Substitutions in a minibinder against a WbqC-like protein

The target is a WbqC-like protein from Bacteroidota.

Target sequence: MTSNGHFPICYFAPISYYYYLLQHPTCYLEMHEHFIKQTYRNRCQILSPNGIQNLSIPIKSVKSRKTYKATKIAYVENWQMMHWRSLEAAYRSSPYFEFYEDHFAPFFLEKKYEYLHELNLALNKLIIKLINIPVKVKLTTSFEKSPENSTDYREIMSPNKIPTNLDFKPYIQVFSDRHPFMSNLSILDLLFNQGPNSISYLKGIKEI

Starting binder sequence: MPRERFSERVLEAADALAEFFGFTPEELDELLDRVAARPDGLTPLQTLRELARVAQRIHEAAERQ

Folding the sequences together gives this model.
């Protein structure tokens, strides 16, 4: 019997995240955890002309509030334009950036979200739709330390937790003439380089 | 026989685009024919990008019918 899965709510989560979504009949997105710095909750990794680049959503600092659900996005700096220009520099020459551009551009050029979870949930929903991942997604209603009948991915979605058990077959990346293949980047690296083949790539990942 | 001119990666992408758009066999053949007719010298990424652009044009033309 296949268990469910519990997932953090991430900013353009890595490819492994979406591979794991495919493994479970129902995926619960965690609304009630504490916010954890230096993780994919507000950071993603893309392949720029100069190598791996972090895109980090700035977060408002509050003394008494540490929950993910209450985490607010800081707009003192124009992070939206900086992220969009970075995505263009990294991916405009890719096969599918132009193909998907109109779906993503509003999140950086038009919309402002107060809460981190609002932005991340909207982007995750869009990505699931564009890749056509056949998954049932629900939000948690309370925090469970040890969720019953569920595989727990909430602690491993950070850059320092390498999924050494997954075999990421190389695909052509925009700057492959300058850099070796970089595995498990943001799902955007897969989407913009593989397009409609992204679902087949995810299904083809093997555990070693 | 335009399939022989394309790498396995390009053919995989063409098949994925055909499934995504619901292409008939004739539309898939048109896609491959149009990309095969392009000038020499495209890199692998440029070829994949052209494939995506042409597939979108074929889809849009079919929707207008």
């Amino acid at each position: 019997m296949t268990s469910n899965g519990h997932f953090p709510i991430c900013y353009f989560a890595p490819i492994s995240y979406y591979y794991y979504l495919l493994q479970h009949p129902t995926c619960y997105l965690e609304m009630h955890e504490h916010f954890i710095k230096q993780t994919y909750r507000n950071r993603c990794q893309i392949l720029s002309p100069n190598g791996i680049q972090n895109l980090s959503i700035p977060i408002k600092s509050v003394k008494s509030r540490k929950t993910y659900k209450a985490t607010k996005i800081a707009y003192v700096e124009n992070w939206q334009m900086m992220h969009w220009r970075s995505l263009e520099a990294a991916y405009r020459s890719s096969p599918y950036f132009e193909f998907y551009e109109d779906h993503f551009a509003p999140f950086f050029l038009e919309k402002k979200y107060e809460y981190l979870h609002e932005l991340n949930l909207a982007l995750n929903k869009l990505i699931i739709k564009l890749i056509n991942i056949p998954v049932k997604v629900k939000l948690t209603t309370s925090f469970e330390k040890s969720p019953e009948n569920s595989t727990d991915y909430r602690e491993i979605m950070s850059p320092n937790k390498i999924p050494t058990n997954l075999d990421f077959k190389p695909y052509i990346q925009v700057f492959s003439d300058r850099h070796p293949f970089m595995s498990n980047l943001s799902i955007l690296d897969l989407l913009f380089n593989q397009g409609p083949n992204s679902i087949s790539y995810l299904k083809g990942i093997k555990e070693i | 026989m335009p399939r022989e001119r394309f790498s396995e990666r390009v053919l995989e992408a063409a098949d994925a685009l055909a499934e995504f758009f619901g292409f008939t066999p004739e539309e898939l053949d048109e896609l491959l024919d149009r990309v095969a007719a392009r000038p020499d010298g495209l890199t692998p990424l440029q070829t994949l990008r052209e494939l995506a652009r042409v597939a979108q044009r074929i889809h849009e033309a079919a929707e207008r019918q």

All structures and effects described here are computed, by predicting each complex and rating its interface, and none is measured.

1. The first mutant carries Ala52Val in helix 3 of the binder, where alanine rests against the target's Tyr96. Predicted binding is essentially unchanged, so the starting sequence remains the working design. Valine reaches target Pro95 and Phe99 as well as Tyr96, while Phe99 trades its contact with binder Leu17 for one with binder Gln56. The extra bulk seems to redistribute the packing without improving it.

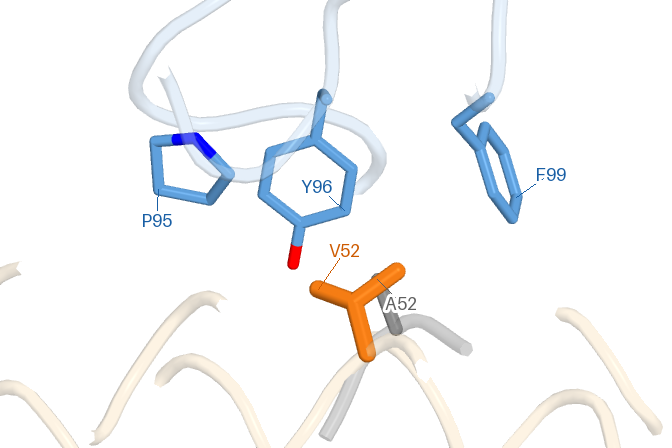
Ala52Val beside target Pro95, Tyr96 and Phe99, with the old side chain in gray, the new one in orange and target residues in blue. In every panel, a dashed line is a polar contact in that particular model; the description keeps to bonds found in a majority of the models.

2. Phe21Val replaces a ring in binder helix 1 that lies against the target's Phe99. This mutant is a far poorer predicted binder and is discarded. It cannot be placed reliably on the target, so its contacts are unknown. A short, branched valine probably cannot span the distance to Phe99, and it is also less suited to a helix.

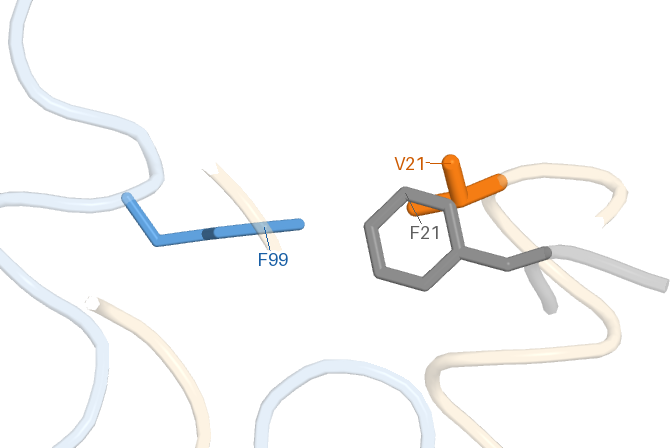
Phe21Val with the target's Phe99.

3. Arg9Trp/Ala16Asn alters two positions in binder helix 1. Arg9 touches target Ile172, and Ala16 sits against target Pro196 and Asn197. Predicted affinity is lower, and the pair is dropped. Trp9 finds no stable partner, while Asn16 hydrogen-bonds to Asn197 but no longer touches Pro196. Either loss of packing could be responsible, and this mutant alone cannot separate them.

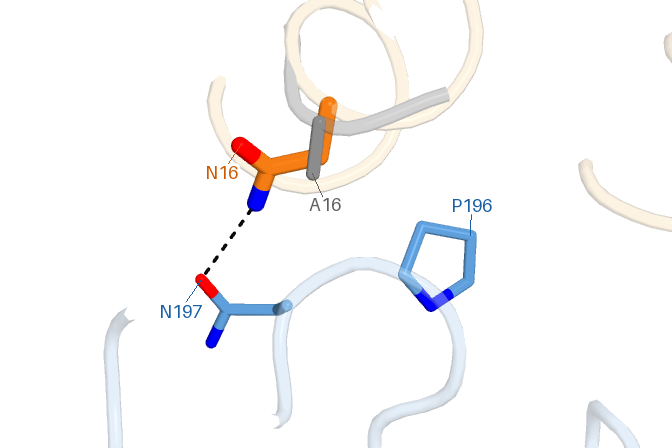
Ala16Asn with target Pro196 and Asn197.

4. Arg49Leu puts a hydrophobic side chain in binder helix 3, where arginine leans on the target's Pro95. Predicted binding is sharply reduced, so arginine stays. No dependable model of the complex emerges. The target loop around Pro95 includes serines and the acidic Glu98, and it may need a long, positively charged partner.

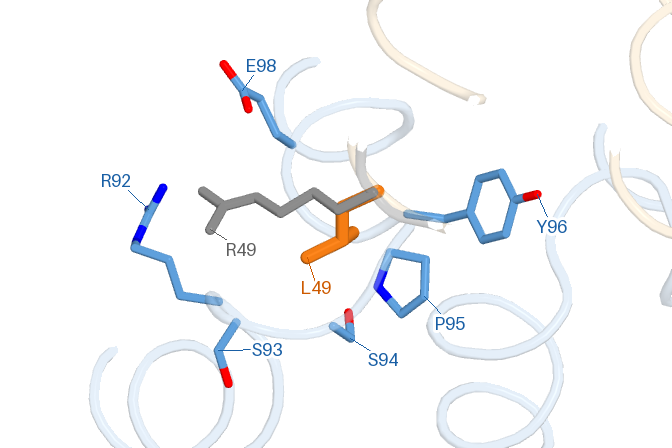
Arg49Leu, overlaid on the working design's pose, with target Arg92, Ser93, Ser94, Pro95, Tyr96 and Glu98.

5. Phe20Val shortens a residue of binder helix 1 that contacts both Phe99 and Pro196 of the target. Predicted affinity is much lower, and the substitution is rejected. The binder's position on the target becomes uncertain. Phenylalanine offers a broad nonpolar face to two separate target loops, and valine is probably too small to bridge them.

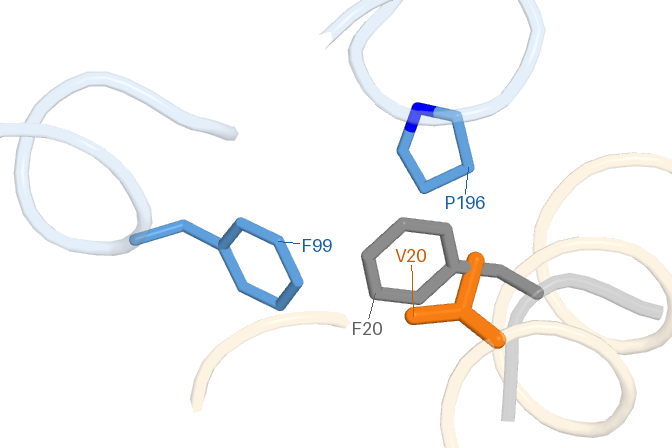
Phe20Val with target Phe99 and Pro196.

6. Arg9Trp now appears alone, replacing the binder arginine that touches target Ile172. Predicted binding is about the same, and the working design keeps Arg9. Tryptophan again makes no lasting contact, so a large hydrophobic ring does not automatically find the nearby isoleucine. The result also points to Ala16Asn as the likely liability in mutant 3, where a new hydrogen bond apparently fails to make up for alanine's fit against target Pro196.

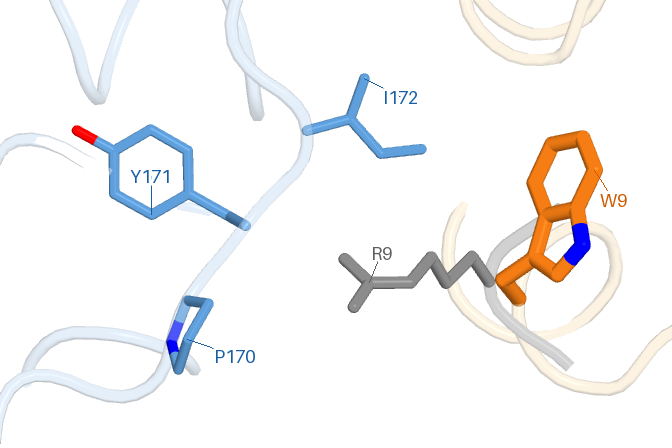
Arg9Trp with target Pro170, Tyr171 and Ile172.

7. Arg49Tyr exchanges the binder arginine on target Pro95 for an aromatic residue. The result is a much poorer predicted binder, which is set aside. The prediction settles on no trustworthy arrangement of the two chains. Although aromatic rings often stack well on proline, tyrosine fares as leucine does, suggesting that charge and flexibility matter more here than nonpolar surface.

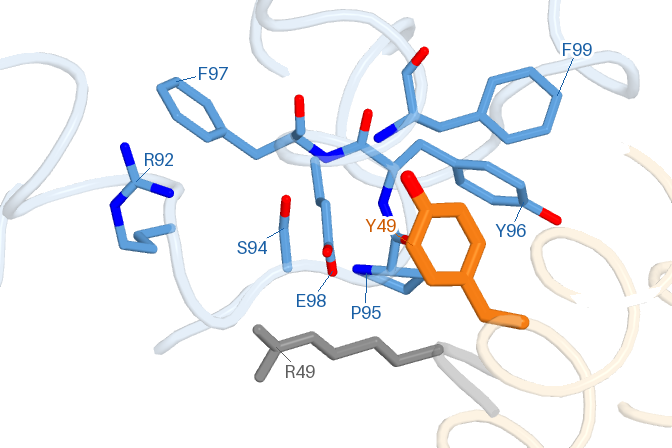
Arg49Tyr, overlaid on the working design's pose, with target Arg92 and Ser94 through Phe99.

8. Leu45Val/Arg49Lys makes two substitutions in binder helix 3. Leu45 touches target Pro95, Ile172 and Val174, and Arg49 shares Pro95. Predicted affinity is comparable to that of the working design, and neither is adopted. Val45 keeps the same partners, and binder Leu48 now reaches Ile172. Lys49 stays on Pro95, hydrogen-bonds to the backbone of target Arg92 and forms a salt bridge with target Glu98. A flexible cation thus seems to supply what leucine and tyrosine lack.

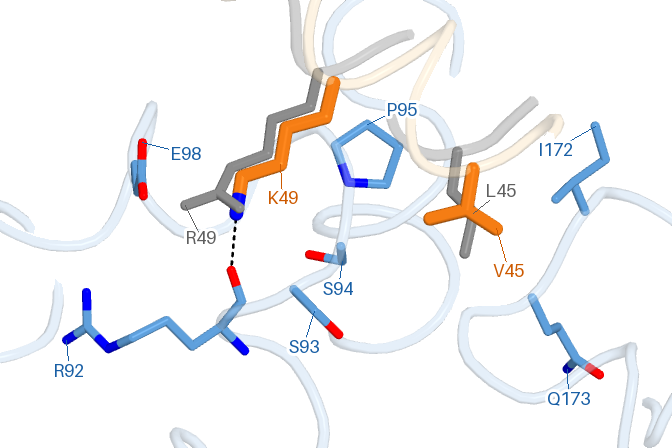
Leu45Val/Arg49Lys with target Arg92 through Pro95, Glu98, Ile172 and Gln173.

9. Arg9Gln places a neutral amide at the binder position that touches target Ile172. Predicted binding is greatly improved, and this mutant becomes the working design. Glutamine lies against Ile172 just as arginine does, so the contacts do not explain the gain. One possibility is that a shorter, uncharged polar side chain is easier to accommodate beside this loop, while keeping the contact that tryptophan loses.

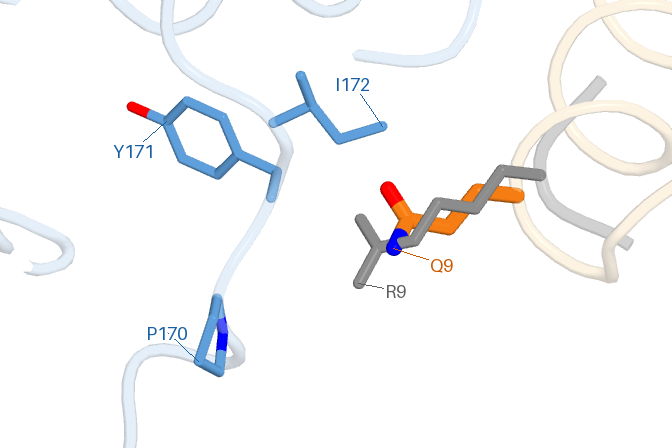
Arg9Gln with target Pro170, Tyr171 and Ile172.

10. Glu12Gln/Arg49His changes binder helices 1 and 3. In the new working design, Glu12 only grazes target Asn197. Arg49 runs along target Ser93, Ser94 and Pro95, with a hydrogen bond to the Arg92 backbone and a salt bridge to Glu98. Predicted affinity is lower, so the pair is not kept. Gln12 remains peripheral, His49 retains only Pro95, and binder Leu17 loses target Phe99. Histidine, shorter and mostly uncharged, is the likelier cause.

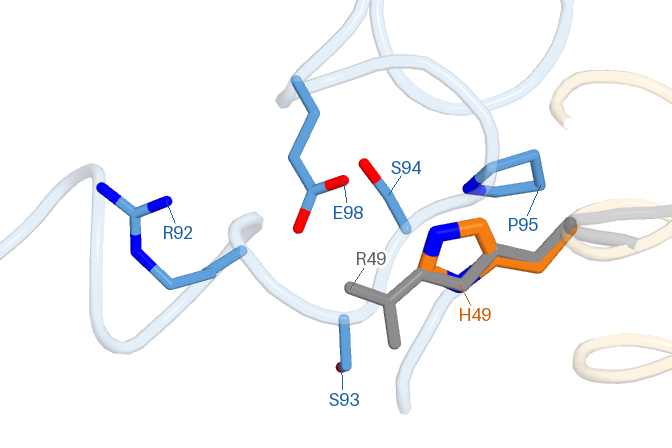
Arg49His with target Arg92 through Pro95 and Glu98.

11. Glu12Gln by itself removes the binder's negative charge at the fringe of target Asn197. Predicted binding is effectively unchanged, and the working design stays as it is. Glutamine makes the same glancing contact as glutamate. Charge seems to matter little at this position, which supports attributing the loss in mutant 10 to Arg49His.

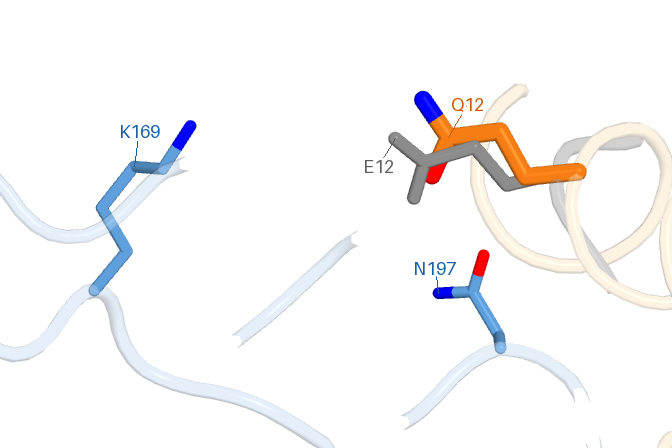
Glu12Gln with target Lys169 and Asn197.

12. Phe20Ile/Arg53Asn replaces the binder ring that spans target Phe99 and Pro196, along with a helix 3 arginine that forms a salt bridge to target Glu98. Predicted binding is severely reduced, and both substitutions are discarded. The complex is too uncertain for new contacts to be read. Losing the ring would fit the result for Phe20Val, but asparagine also removes a charge, and the two effects cannot be separated.

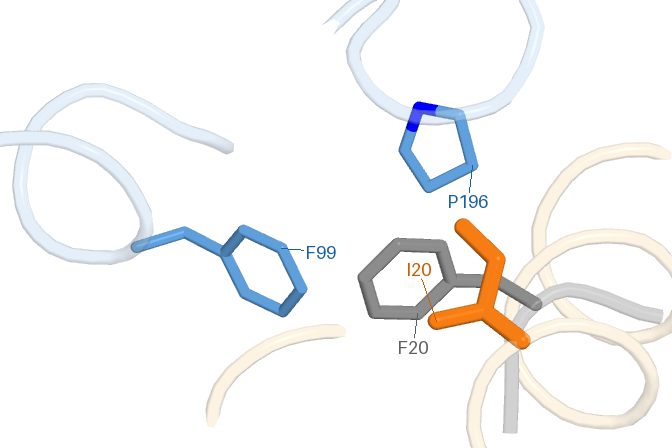
Phe20Ile with target Phe99 and Pro196.

13. Glu12Asp/Leu45Val shortens two binder side chains, the first brushing target Asn197 and the second nestled among target Pro95, Ile172 and Val174. The mutant is about as good a predicted binder as the working design, which is retained. Asp12 stays marginal, Val45 keeps leucine's partners, and binder Gln9 gains a hydrogen bond to the Ile172 backbone. As in mutant 8, a smaller aliphatic residue appears sufficient at position 45, and an added hydrogen bond need not bring a net gain.

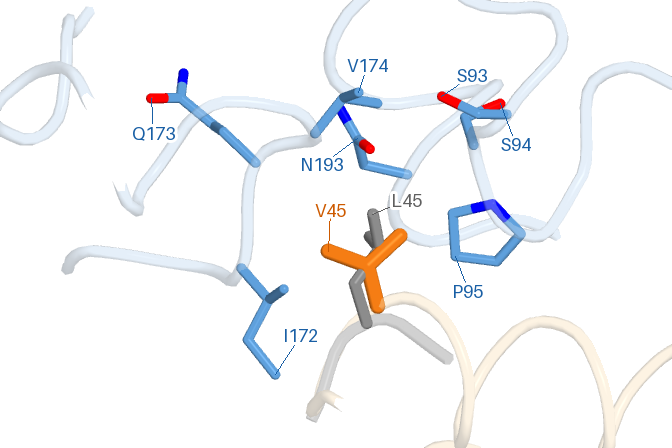
Leu45Val with target Ser93 through Pro95, Ile172 through Val174, and Asn193.

14. Ala13Thr/Arg53Lys alters an alanine in binder helix 1 that scarcely reaches target Tyr96, and the arginine paired with target Glu98. Predicted affinity is far lower, and the mutant is dropped. No reliable binding geometry is found. Threonine branches close to the backbone and might crowd the interface or strain the helix, while lysine might pair less well with Glu98. Neither is tested alone, so the cause remains open.

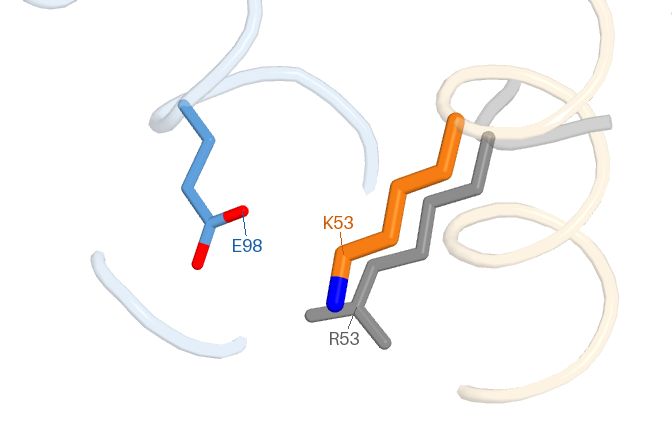
Arg53Lys with the target's Glu98.

15. Leu48Phe/Arg49Leu changes neighbors in binder helix 3. Both touch target Pro95, and Arg49 also engages the target's Arg92 backbone, Ser93, Ser94 and Glu98. This is a far poorer predicted binder, and it is not carried forward. Its placement on the target is unresolved. Arg49Leu alone is already very damaging in mutant 4 and could account for the result, so little can be concluded about phenylalanine at position 48.

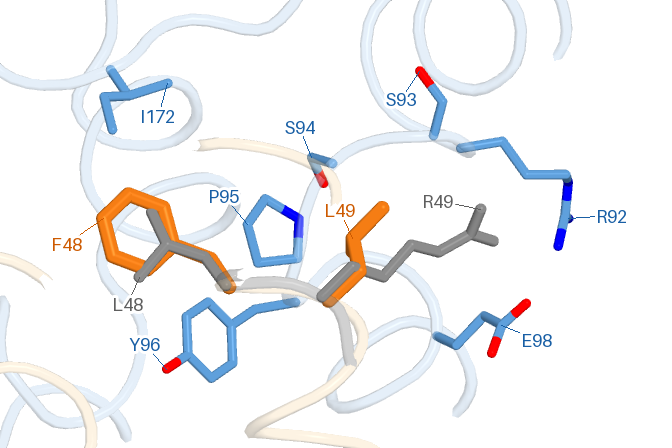
Leu48Phe/Arg49Leu, overlaid on the working design's pose, with target Arg92 through Tyr96, Glu98 and Ile172.

16. Arg49Lys swaps one cation for another where the binder meets the target's Arg92 to Pro95 stretch and Glu98. Predicted binding holds steady, and arginine remains in the working design. Lysine preserves the backbone hydrogen bond, the Pro95 contact and the salt bridge, but gives up target Ser93 and Ser94. The serine contacts therefore look dispensable, whereas reach combined with positive charge distinguishes lysine and arginine from leucine, tyrosine and histidine.

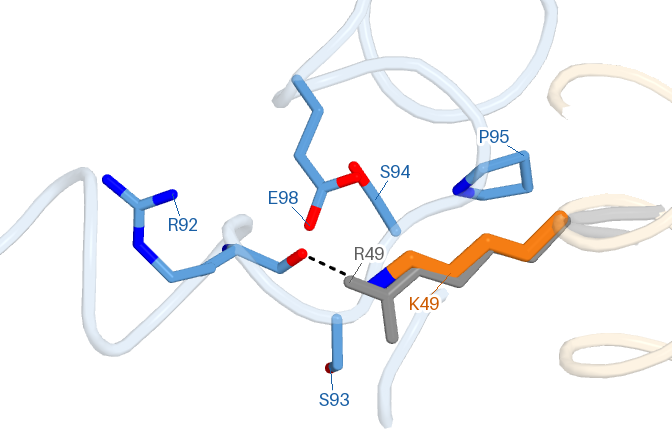
Arg49Lys with target Arg92 through Pro95 and Glu98.

17. Glu12Gln/Ala13Asn changes adjacent residues in binder helix 1 that only skim target Asn197 and Tyr96, respectively. Predicted affinity is higher, and both substitutions enter the working design. Gln12 stays at the edge, but Asn13 hydrogen-bonds to target Tyr96 and Gln194. Binder Gln9 adds packing against target Tyr171 and hydrogen bonds to Gln194 and the Ile172 backbone, while binder Arg53 loses its salt bridge to target Glu98. Since Glu12Gln alone is neutral, Asn13 probably drives the gain. Its amide can both donate and accept hydrogen bonds, and it appears to share a polar network with Gln9.

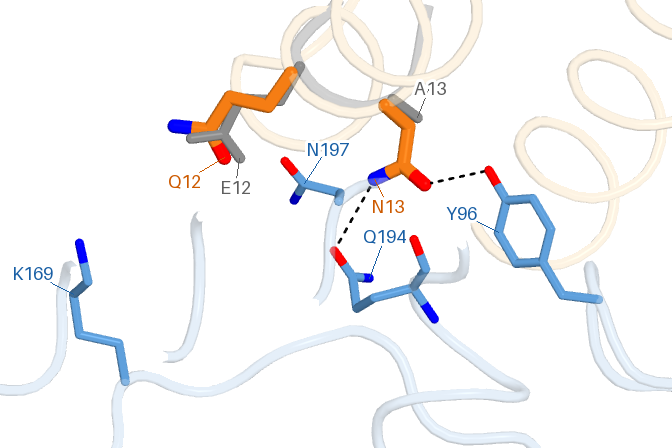
Glu12Gln/Ala13Asn with target Tyr96, Lys169, Gln194 and Asn197.

18. Leu48His introduces a polar ring in binder helix 3, where leucine now contacts both Pro95 and Ile172 of the target. Predicted binding is reduced, so leucine is kept. His48 touches only Pro95. Binder Gln9 loses its packing against target Tyr171 and Ile172 and its backbone hydrogen bond, although binder Asn13 picks up target Asn197. Leucine's nonpolar contact with Ile172 may help seat that loop against helix 1.

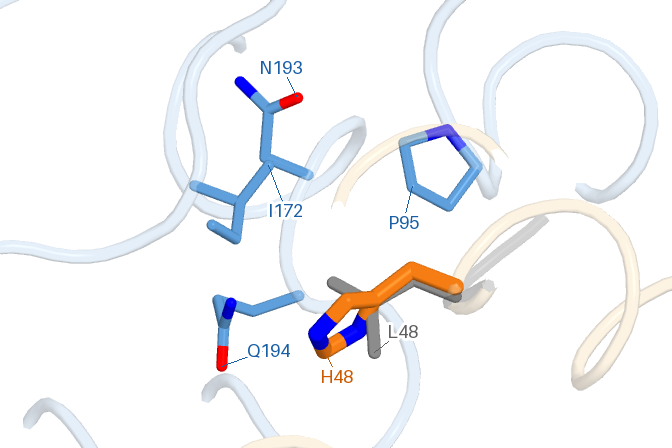
Leu48His with target Pro95, Ile172, Asn193 and Gln194.

The best design overall is mutant 17, which carries Arg9Gln/Glu12Gln/Ala13Asn and is a far better predicted binder than the starting sequence.

Final binder sequence: MPRERFSEQVLQNADALAEFFGFTPEELDELLDRVAARPDGLTPLQTLRELARVAQRIHEAAERQ

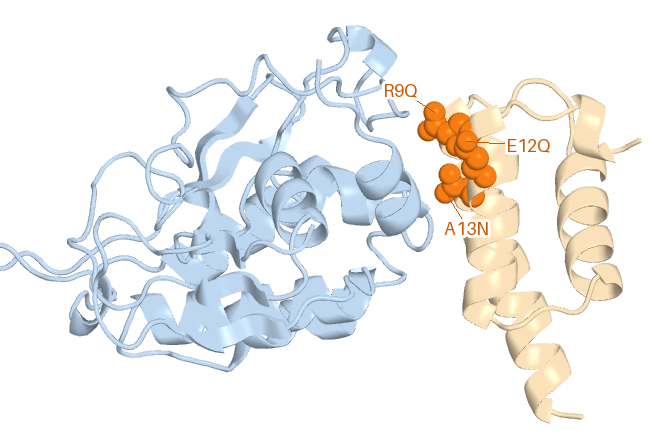
The final complex, with the target in pale blue, the binder in pale orange and the side chains of Arg9Gln/Glu12Gln/Ala13Asn as orange spheres.

Against this target, the predictions favor a hydrophobic center with specific polar contacts beside it. In binder helix 1, Leu17, Phe20 and Phe21 cover the patch formed by target Phe99 and Pro196, and both phenylalanines are best kept. Binder position 16 seems to suit a small residue such as alanine. In helix 3, positions 45 and 48 favor aliphatic side chains against target Pro95 and Ile172. Valine is tolerated at binder position 45, and also at position 52 next to target Tyr96.

Among the polar positions, the predictions favor neutral amides at binder positions 9 and 13, where glutamine and asparagine together hydrogen-bond to the target's Tyr96, Gln194 and Ile172 backbone. Binder position 49 calls for arginine or lysine, long enough to lie across target Pro95 and pair with Glu98. Position 12 accepts glutamate, glutamine or aspartate. The role of binder Arg53 is unsettled, since it is only replaced alongside other residues and its salt bridge is absent from the final model.

The changes to avoid, by these predictions, are smaller branched residues at binder positions 20 and 21, uncharged residues at 49, histidine at 48 and probably asparagine at 16.